# A nanobody against a CD2-associated protein-like target

The target is a CD2-associated protein-like sequence from Clupeocephala, a large group of bony fishes, and may represent just one domain of the protein. The site addressed by the starting binder combines strand residues, including L4, G22, K26 and K54, with loop residues, including L6, V21, V56, P57 and Y59.

Target sequence: MEVLVLLDFEATMSDELTVHVGDVVKNVSKGKEEGWLEGELRGKRGMFPSNFAKEVPVYLIGDSNREPRSMRKCKFPL

Starting nanobody (VHH): EVQLVESGGGLVQPGGSLRLSCAASGRTDGTIFYGWFRQAPGKGRELVASIFIIEGSLYYPDSVEGRFTISRDNAKRMVYLQMNSLRAEDTAVYYCAALSYDESRGLEMYWGQGTQVTVSS

Co-folded model of the target and the binder:
């Protein structure tokens, strides 16, 4: 899963990932705490707030080998 | 692989209007999102209008809702931002961005160089 970052977040802990508006975070999964995602950006992996990013819909990337995602859409930028 | 060139910025009085244009070129067939972002001096970049291509869904933050309109001309590979009822706080560099697939890098965001919009009396 990949997400588009729509709000800046500065890491405050060593397990957090600094993200800026326009970043595309790769290999995203649910973080260890509710309301957080974990993903990879520029060779670093860490956690960032889920409401600061929007999931890229699977059907827009291609759907040949995956069922449609039922995961929440990012509500904040919409 | 996607190149974006903004134009249409300038100096305008409060209450005025401007229309920004963004010309997309290169490998645009993998593009799934266009957006307009802005950055005022000393502030972070902020999304002000967006469209997801397949769904056609539009988004505007409350600060510009009802005043800004994103549109596109797919045949000409152009994206537009119509800005009405401009205010001093709309002063910023405006960027066009595209979220697109690149065969070697996967899904990436591509940015234009920006165009300055100044709202001053």
């Amino acid at each position: 899963m990949e997400v588009l970052v729509l709000l800046d977040f500065e890491a405050t802990m060593s397990d957090e990932l600094t993200v800026h508006v326009g970043d595309v975070v790769k290999n995203v999964s649910k973080g260890k705490e509710e309301g957080w995602l974990e993903g990879e950006l520029r060779g670093k992996r860490g956690m960032f707030p889920s409401n600061f990013a929007k999931e890229v819909p699977v059907y827009l990337i291609g759907d040949s080998n995956r069922e449609p995602r039922s995961m929440r859409k990012c509500k904040f930028p919409l | 692989e996607v190149q974006l060139v903004e134009s249409g910025g300038g100096l305008v009085q409060p209450g005025g209007s401007l229309r920004l244009s963004c010309a997309a070129s290169g490998r645009t067939d993998g593009t799934i999102f266009y957006g307009w972002f802005r950055q005022a001096p000393g502030k972070g970049r902020e999304l002000v209008a967006s469209i997801f291509i397949i769904e056609g869904s539009l988004y505007y933050p409350d600060s510009v809702e009802g005043r800004f309109t994103i549109s596109r001309d797919n045949a000409k590979r152009m994206v537009y931002l119509q800005m009405n009822s401009l205010r001093a706080e709309d002063t910023a560099v405006y960027y066009c961005a595209a979220l697109s697939y690149d065969e070697s890098r996967g899904l990436e965001m591509y940015w234009g160089q920006g165009t300055q919009v100044t709202v001053s009396s």

Numbering runs sequentially along each chain and follows no antibody convention. Every structure here is a prediction, and every binding outcome is computed from those structures rather than measured.

At the outset, the nanobody's CDR1 and CDR2 loops lie against target L4 and the stretch from K54 to L60. Its CDR3 touches L4, V56 and I61 and makes polar contacts with K26, while framework residues meet L6, V21 and G22. Each mutant is made from, and compared with, the working design, meaning the best one so far.

## CDR3 and the target's strands

Changing M to Q at position 109 makes the design rank worse. Binder M109, in CDR3, rests against target L4, whereas the mutant cannot be placed on the target with confidence. Glutamine is similar in length but ends in a polar amide, which probably suits a leucine neighbor poorly. The working design keeps M109.

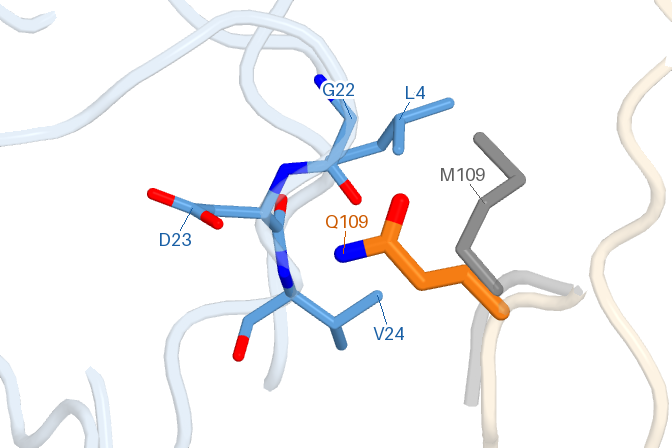
M to Q at position 109, with the mutant laid onto the earlier pose near target L4, G22, D23 and V24; the old side chain is gray, the new one orange and the target's residues blue. These views use one predicted model apiece and draw its polar contacts as dashes; the description keeps to bonds found in a majority of the models.

The edit R to H at position 105, also in CDR3, is predicted to be neutral. The arginine only grazes target K26, while the histidine's backbone forms a hydrogen bond to it. The binder also moves, and its framework L47 leaves target L6. Gain and loss may cancel, and R105 stays.

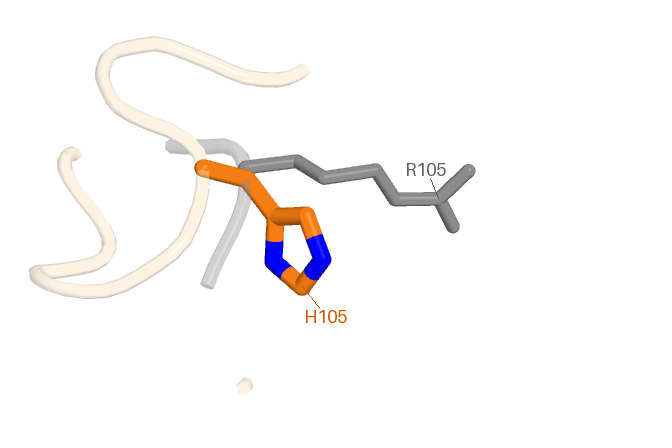
R to H at position 105, with no target residue near enough to draw.

## CDR1 and CDR2 on the central surface

With F to W at position 52, the nanobody is predicted to bind better. The phenylalanine in CDR2 lies against target K54 and P57. Tryptophan keeps those partners and also reaches L4, V56 and F76, and as the binder resettles, its M109 picks up target G22. The larger ring system plausibly covers more of this mostly nonpolar surface. W52 enters the working design.

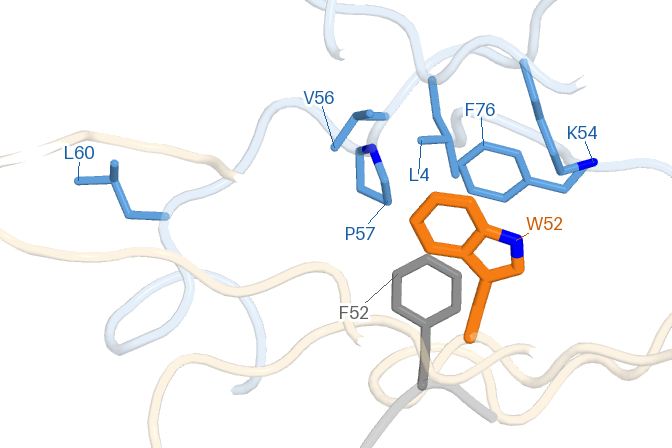
F to W at position 52, among target L4, K54, V56, P57, L60 and F76.

A mutant with E to D at position 55 ranks about the same. This CDR2 glutamate just brushes target Y59, and the shorter aspartate has no lasting partner. In the altered pose, binder Y59 meets target F76, while binder W52 loses L4 and binder L99 loses V56. The rearrangement has no clear net effect, so E55 remains.

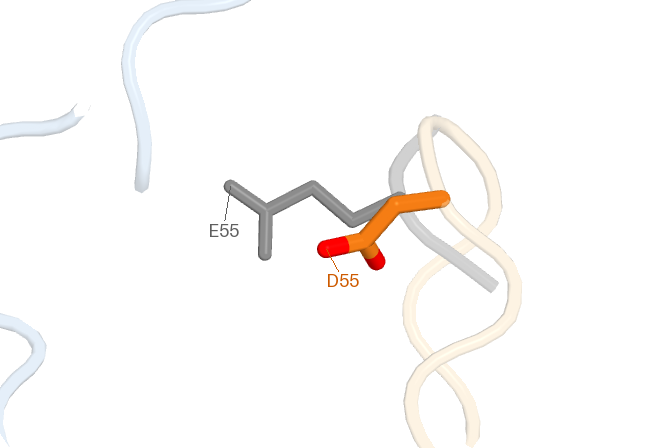
E to D at position 55, with the old binder laid onto the new pose and no target residue in range.

The edit F to S at position 33 is predicted to be deleterious. In CDR1, F33 sits against target L4, a contact that the small, polar serine does not maintain. The binder shifts, and its W52 loses L4 too. This suggests that the phenylalanine both covers the leucine and helps position the tryptophan. It is retained.

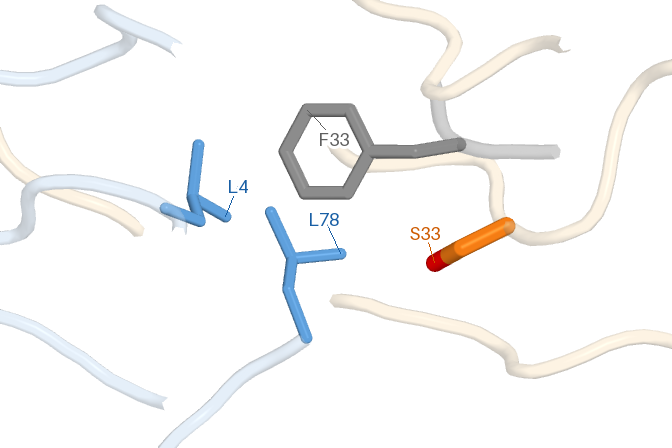
F to S at position 33, near target L4 and L78.

Putting V in place of E at position 55 gives a mutant that ranks worse. Valine, like aspartate, makes no persistent contact, so losing the faint touch on target Y59 is unlikely to be the cause. Here the pose changes and binder L107 loses its backbone hydrogen bond to target K26. A branched, nonpolar residue may suit this part of CDR2 less well than a polar one. The edit is dropped.

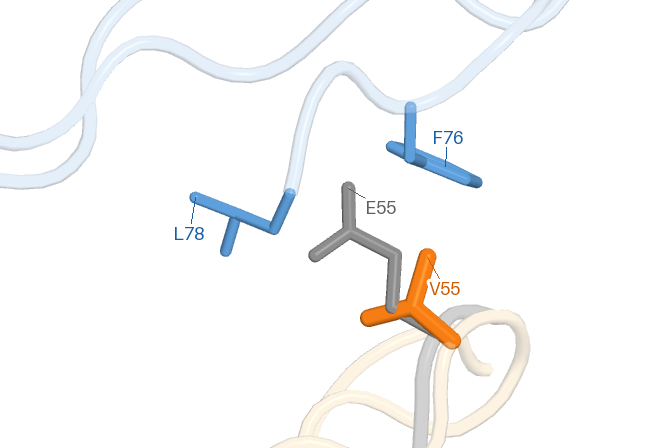
E to V at position 55, with the old binder laid onto the new pose near target F76 and L78.

The next mutant combines I to P at position 32 with L to Y at position 58, and it ranks far better. The binder repositions, and residue 32 in CDR1 trades target I61 for V56. In CDR2, L58 has no stable partner, but Y58 forms a main-chain hydrogen bond with C74 in the target's C-terminal tail. Proline may stiffen CDR1, and the backbone pairing may secure the tail, but neither edit is tested alone, so the credit cannot be divided. Both are carried forward.

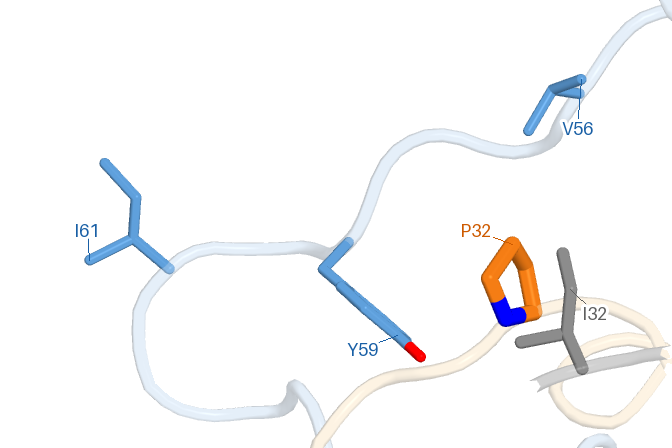
I to P at position 32, near target V56, Y59 and I61.

After W to L at position 52, the design is predicted to bind far worse. The tryptophan now spans target L4, K54, V56 and P57, whereas leucine only skims K54 and V56, and the binder is displaced. Hydrophobicity alone is evidently not enough. Together with the earlier phenylalanine result, this points to a need for a broad, flat side chain, and W52 stays.

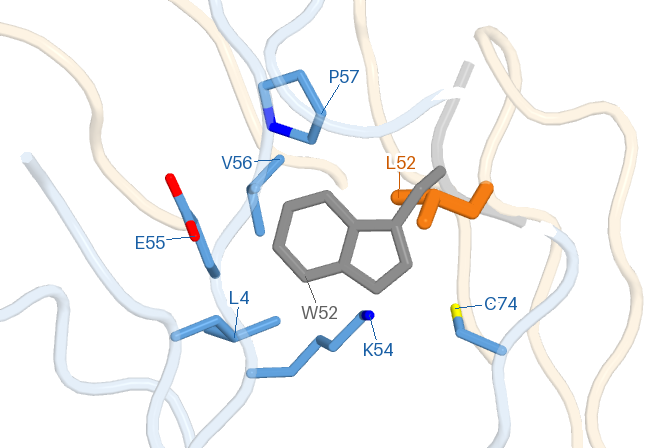
W to L at position 52, among target L4, K54, E55, V56, P57 and C74.

## Around target V56, K54 and K26

Shortening L to A at position 99 is predicted to be deleterious. This CDR3 leucine bridges target L4 and V56, and alanine holds neither. Binder W52 slips from V56 and P57 and gains L6, while binder L107 and W111 gain target E2 and G22, respectively. These additions apparently cannot make up for the gap left in the nonpolar center. The working design keeps L99.

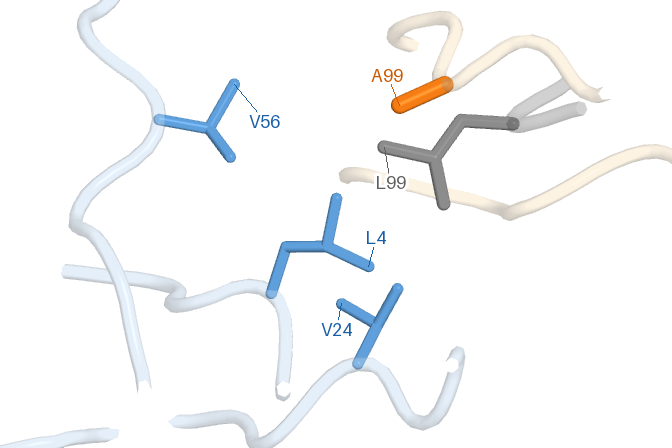
L to A at position 99, beside target L4, V24 and V56.

The edit S to W at position 57 leaves the ranking essentially unchanged. The CDR2 serine is in slight contact with target C74, and tryptophan leans on both C74 and K54. Binder L107 and W111 again gain E2 and G22, but binder W52 gives up V56 and P57. The added bulk seems to redistribute contact without improving it, and S57 remains.

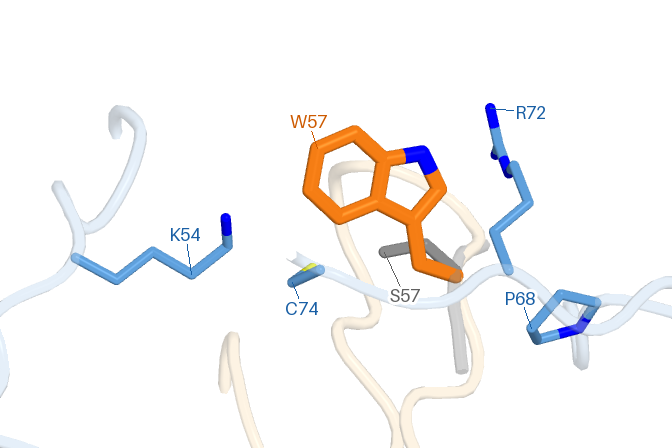
S to W at position 57, with the old binder laid onto the new pose near target K54, P68, R72 and C74.

R to Q at position 105 is predicted to be neutral. In the current pose, arginine makes a backbone hydrogen bond to target K26, and glutamine makes the same bond. A main-chain interaction can survive a change of side chain, which may be why this position is tolerant. The working design is unchanged.

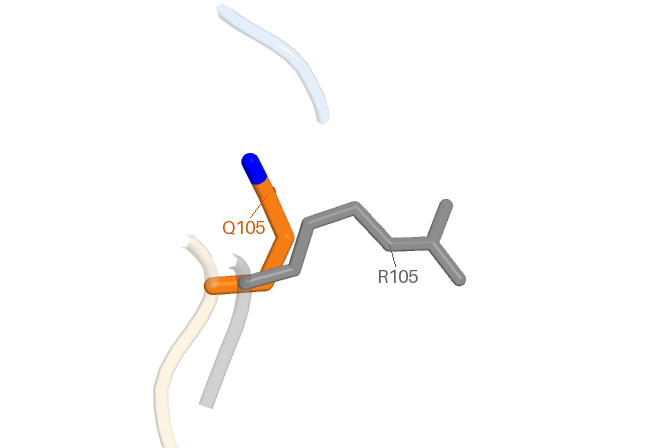
R to Q at position 105, with no target residue close enough to appear.

Pairing W to R at position 52 with E to F at position 55 yields a mutant that ranks far worse. Arginine abandons target L4, K54, V56 and P57, instead lying against target Y59 and hydrogen bonding to its backbone. Binder E55 by now has a salt bridge to K54, which phenylalanine exchanges for contact with I61.

The nanobody moves as well. Its F33 and L99 leave L4 and its I54 leaves target Y59, while its P32, F33 and F37 find target L60, Y59 and G22, respectively. Losing the tryptophan is a likely contributor, given the leucine mutant, but the two edits cannot be separated here. Neither is kept.

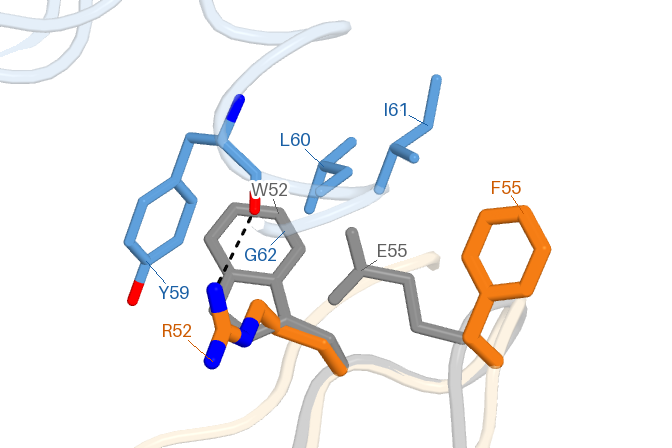
W to R at position 52 and E to F at position 55, with the old binder laid onto the new pose near target Y59, L60, I61 and G62.

## CDR2 near target K54 and C74

With Y to I at position 59, the design ranks better. The binder's tyrosine contacts target C74, while isoleucine fits against K54, C74 and F76, and framework L47 also gains F76. The compact, branched side chain probably nests better between the target's tail and the hydrocarbon part of the lysine. I59 joins the working design.

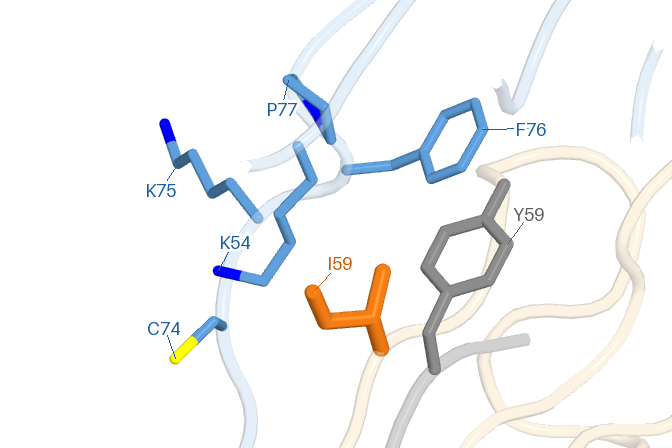
Y to I at position 59, among target K54, C74, K75, F76 and P77.

Replacing S with E at position 57 makes no appreciable difference to predicted binding. Glutamate preserves the serine's contact with target C74 and adds a salt bridge to K54, and binder E55 gains target P57. The lysine already has a partner in binder E55, so another acid may add little. S57 is retained.

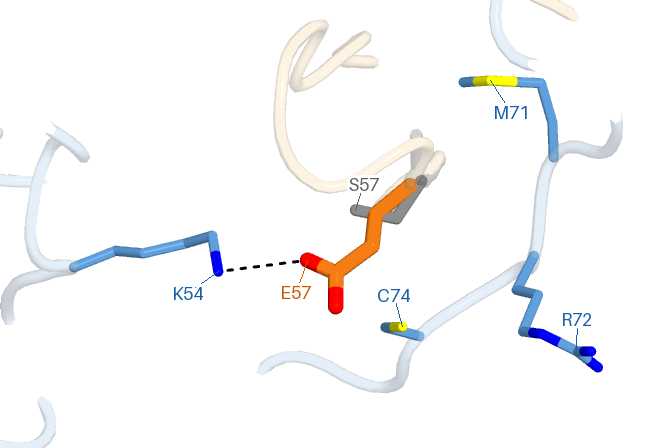
S to E at position 57, near target K54, M71, R72 and C74.

A mutant carrying E to Q at position 55 ranks level with the working design. The salt bridge to target K54 gives way to contact with P57, and binder F37 gains L6. Binder Y58 and I59 lose their links to C74, and binder Y60 loses K73. The contacts do not explain why these losses cost so little, but the charge at position 55 appears dispensable. The edit is not adopted.

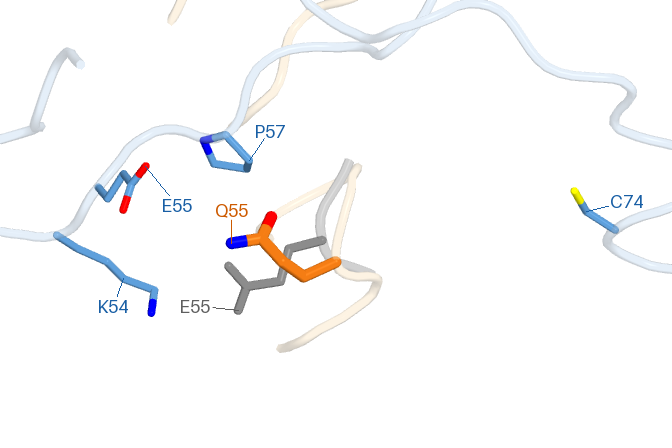
E to Q at position 55, near target K54, E55, P57 and C74.

## Across the three binding loops

L to I at position 107 is predicted to be neutral. Both residues touch target V56 and form the backbone hydrogen bond to K26, though isoleucine swaps V24 for E2. Elsewhere, binder W52 loses V56 and binder M109 loses G22. The two isomers seem to serve equally in this part of CDR3, and L107 stays.

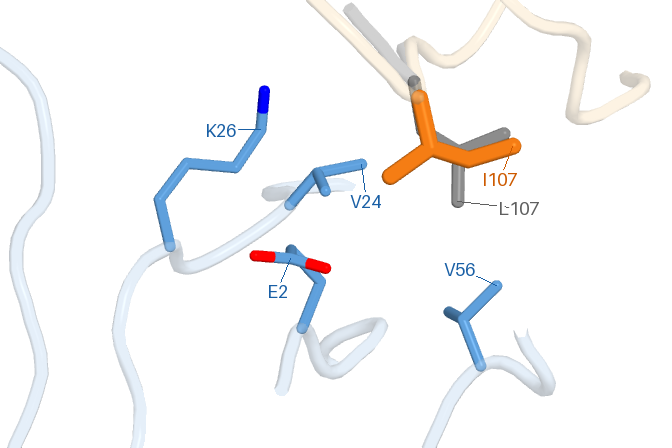
L to I at position 107, beside target E2, V24, K26 and V56.

Together, S to E at position 57 and L to I at position 107 also rank about the same as the working design. Each repeats its earlier behavior, with binder E57 bridging to target K54 and binder I107 trading V24 for E2. Binder E55 gains target P57, while binder P32, L47 and M109 lose V56, F76 and G22, respectively. Combining these neutral edits reveals no hidden benefit, and neither is carried forward.

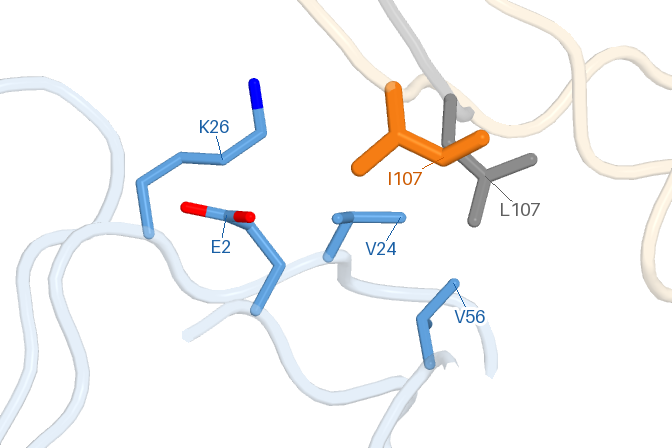
L to I at position 107 in the double mutant, beside target E2, V24, K26 and V56.

Changing D to S at position 29 has no clear effect on the ranking. The CDR1 aspartate has no regular partner, and serine only just reaches target N65. The position probably lies too far out on the rim to matter much, so D29 remains.

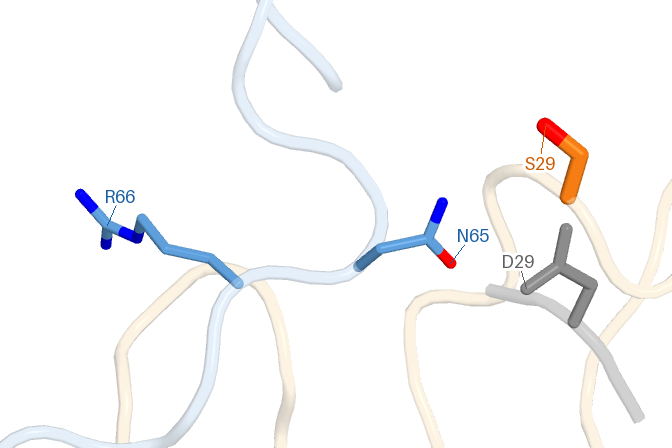
D to S at position 29, near target N65 and R66.

The edit Y to P at position 58 is predicted to be strongly deleterious. In the working design, Y58 lies against target M71 and makes main-chain hydrogen bonds with target R72 and C74. Proline retains none of this. As the pose changes, binder I59 loses C74, binder Y60 loses K73, and the binder's own R72 loses its salt bridge to target E67, although binder F37 gains L6. Proline lacks both a backbone NH and an aromatic ring, so it likely undoes the pairing with the tail. Y58 is kept.

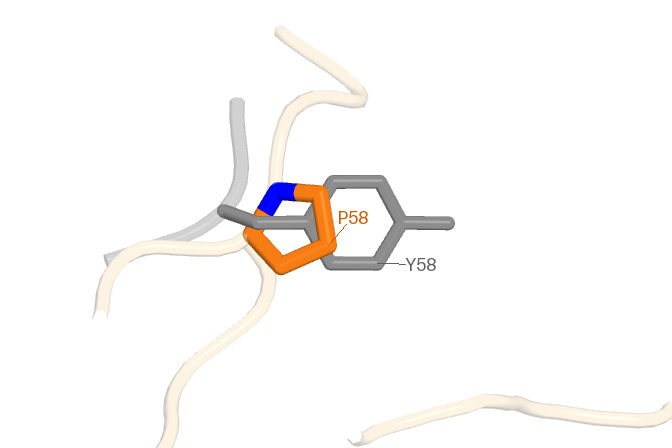
Y to P at position 58, with the old binder laid onto the new pose and no target residue in range.

## The whole interface

The best design overall carries I to P at position 32, F to W at position 52, L to Y at position 58 and Y to I at position 59. It ranks far better than the starting nanobody, and its interface is predicted with confidence.

Final nanobody: EVQLVESGGGLVQPGGSLRLSCAASGRTDGTPFYGWFRQAPGKGRELVASIWIIEGSYIYPDSVEGRFTISRDNAKRMVYLQMNSLRAEDTAVYYCAALSYDESRGLEMYWGQGTQVTVSS

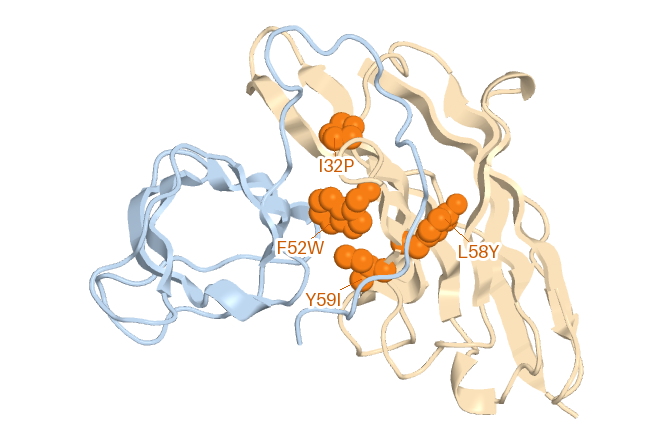
The final complex, with the target pale blue, the binder pale orange and the side chains that differ from the start shown as orange spheres.

The predictions favor a binder that covers target L4 and V56 with substantial nonpolar side chains. That means tryptophan at position 52, supported by F33, L99 and M109. Smaller or more polar replacements at these positions are disfavored.

They also favor a CDR2 that pairs with the target's tail, through the backbones of binder G56 and Y58, with isoleucine at position 59 fitting against target K54, C74 and F76. Tyrosine at position 58 is favored in company with proline at position 32, which rests on target V56. Proline at position 58 is best avoided.

Around target K26, the modelled interface uses the backbones of binder residues 105 and 107 and a salt bridge from binder E108. Positions 29, 57, 105 and 107 accept the substitutions tried, and position 55 appears to prefer a polar residue, charged or not, to valine. An extra salt bridge or added bulk at position 57 brings no predicted gain. Above all, the predictions favor close nonpolar packing in the center and a CDR2 backbone able to pair with the tail.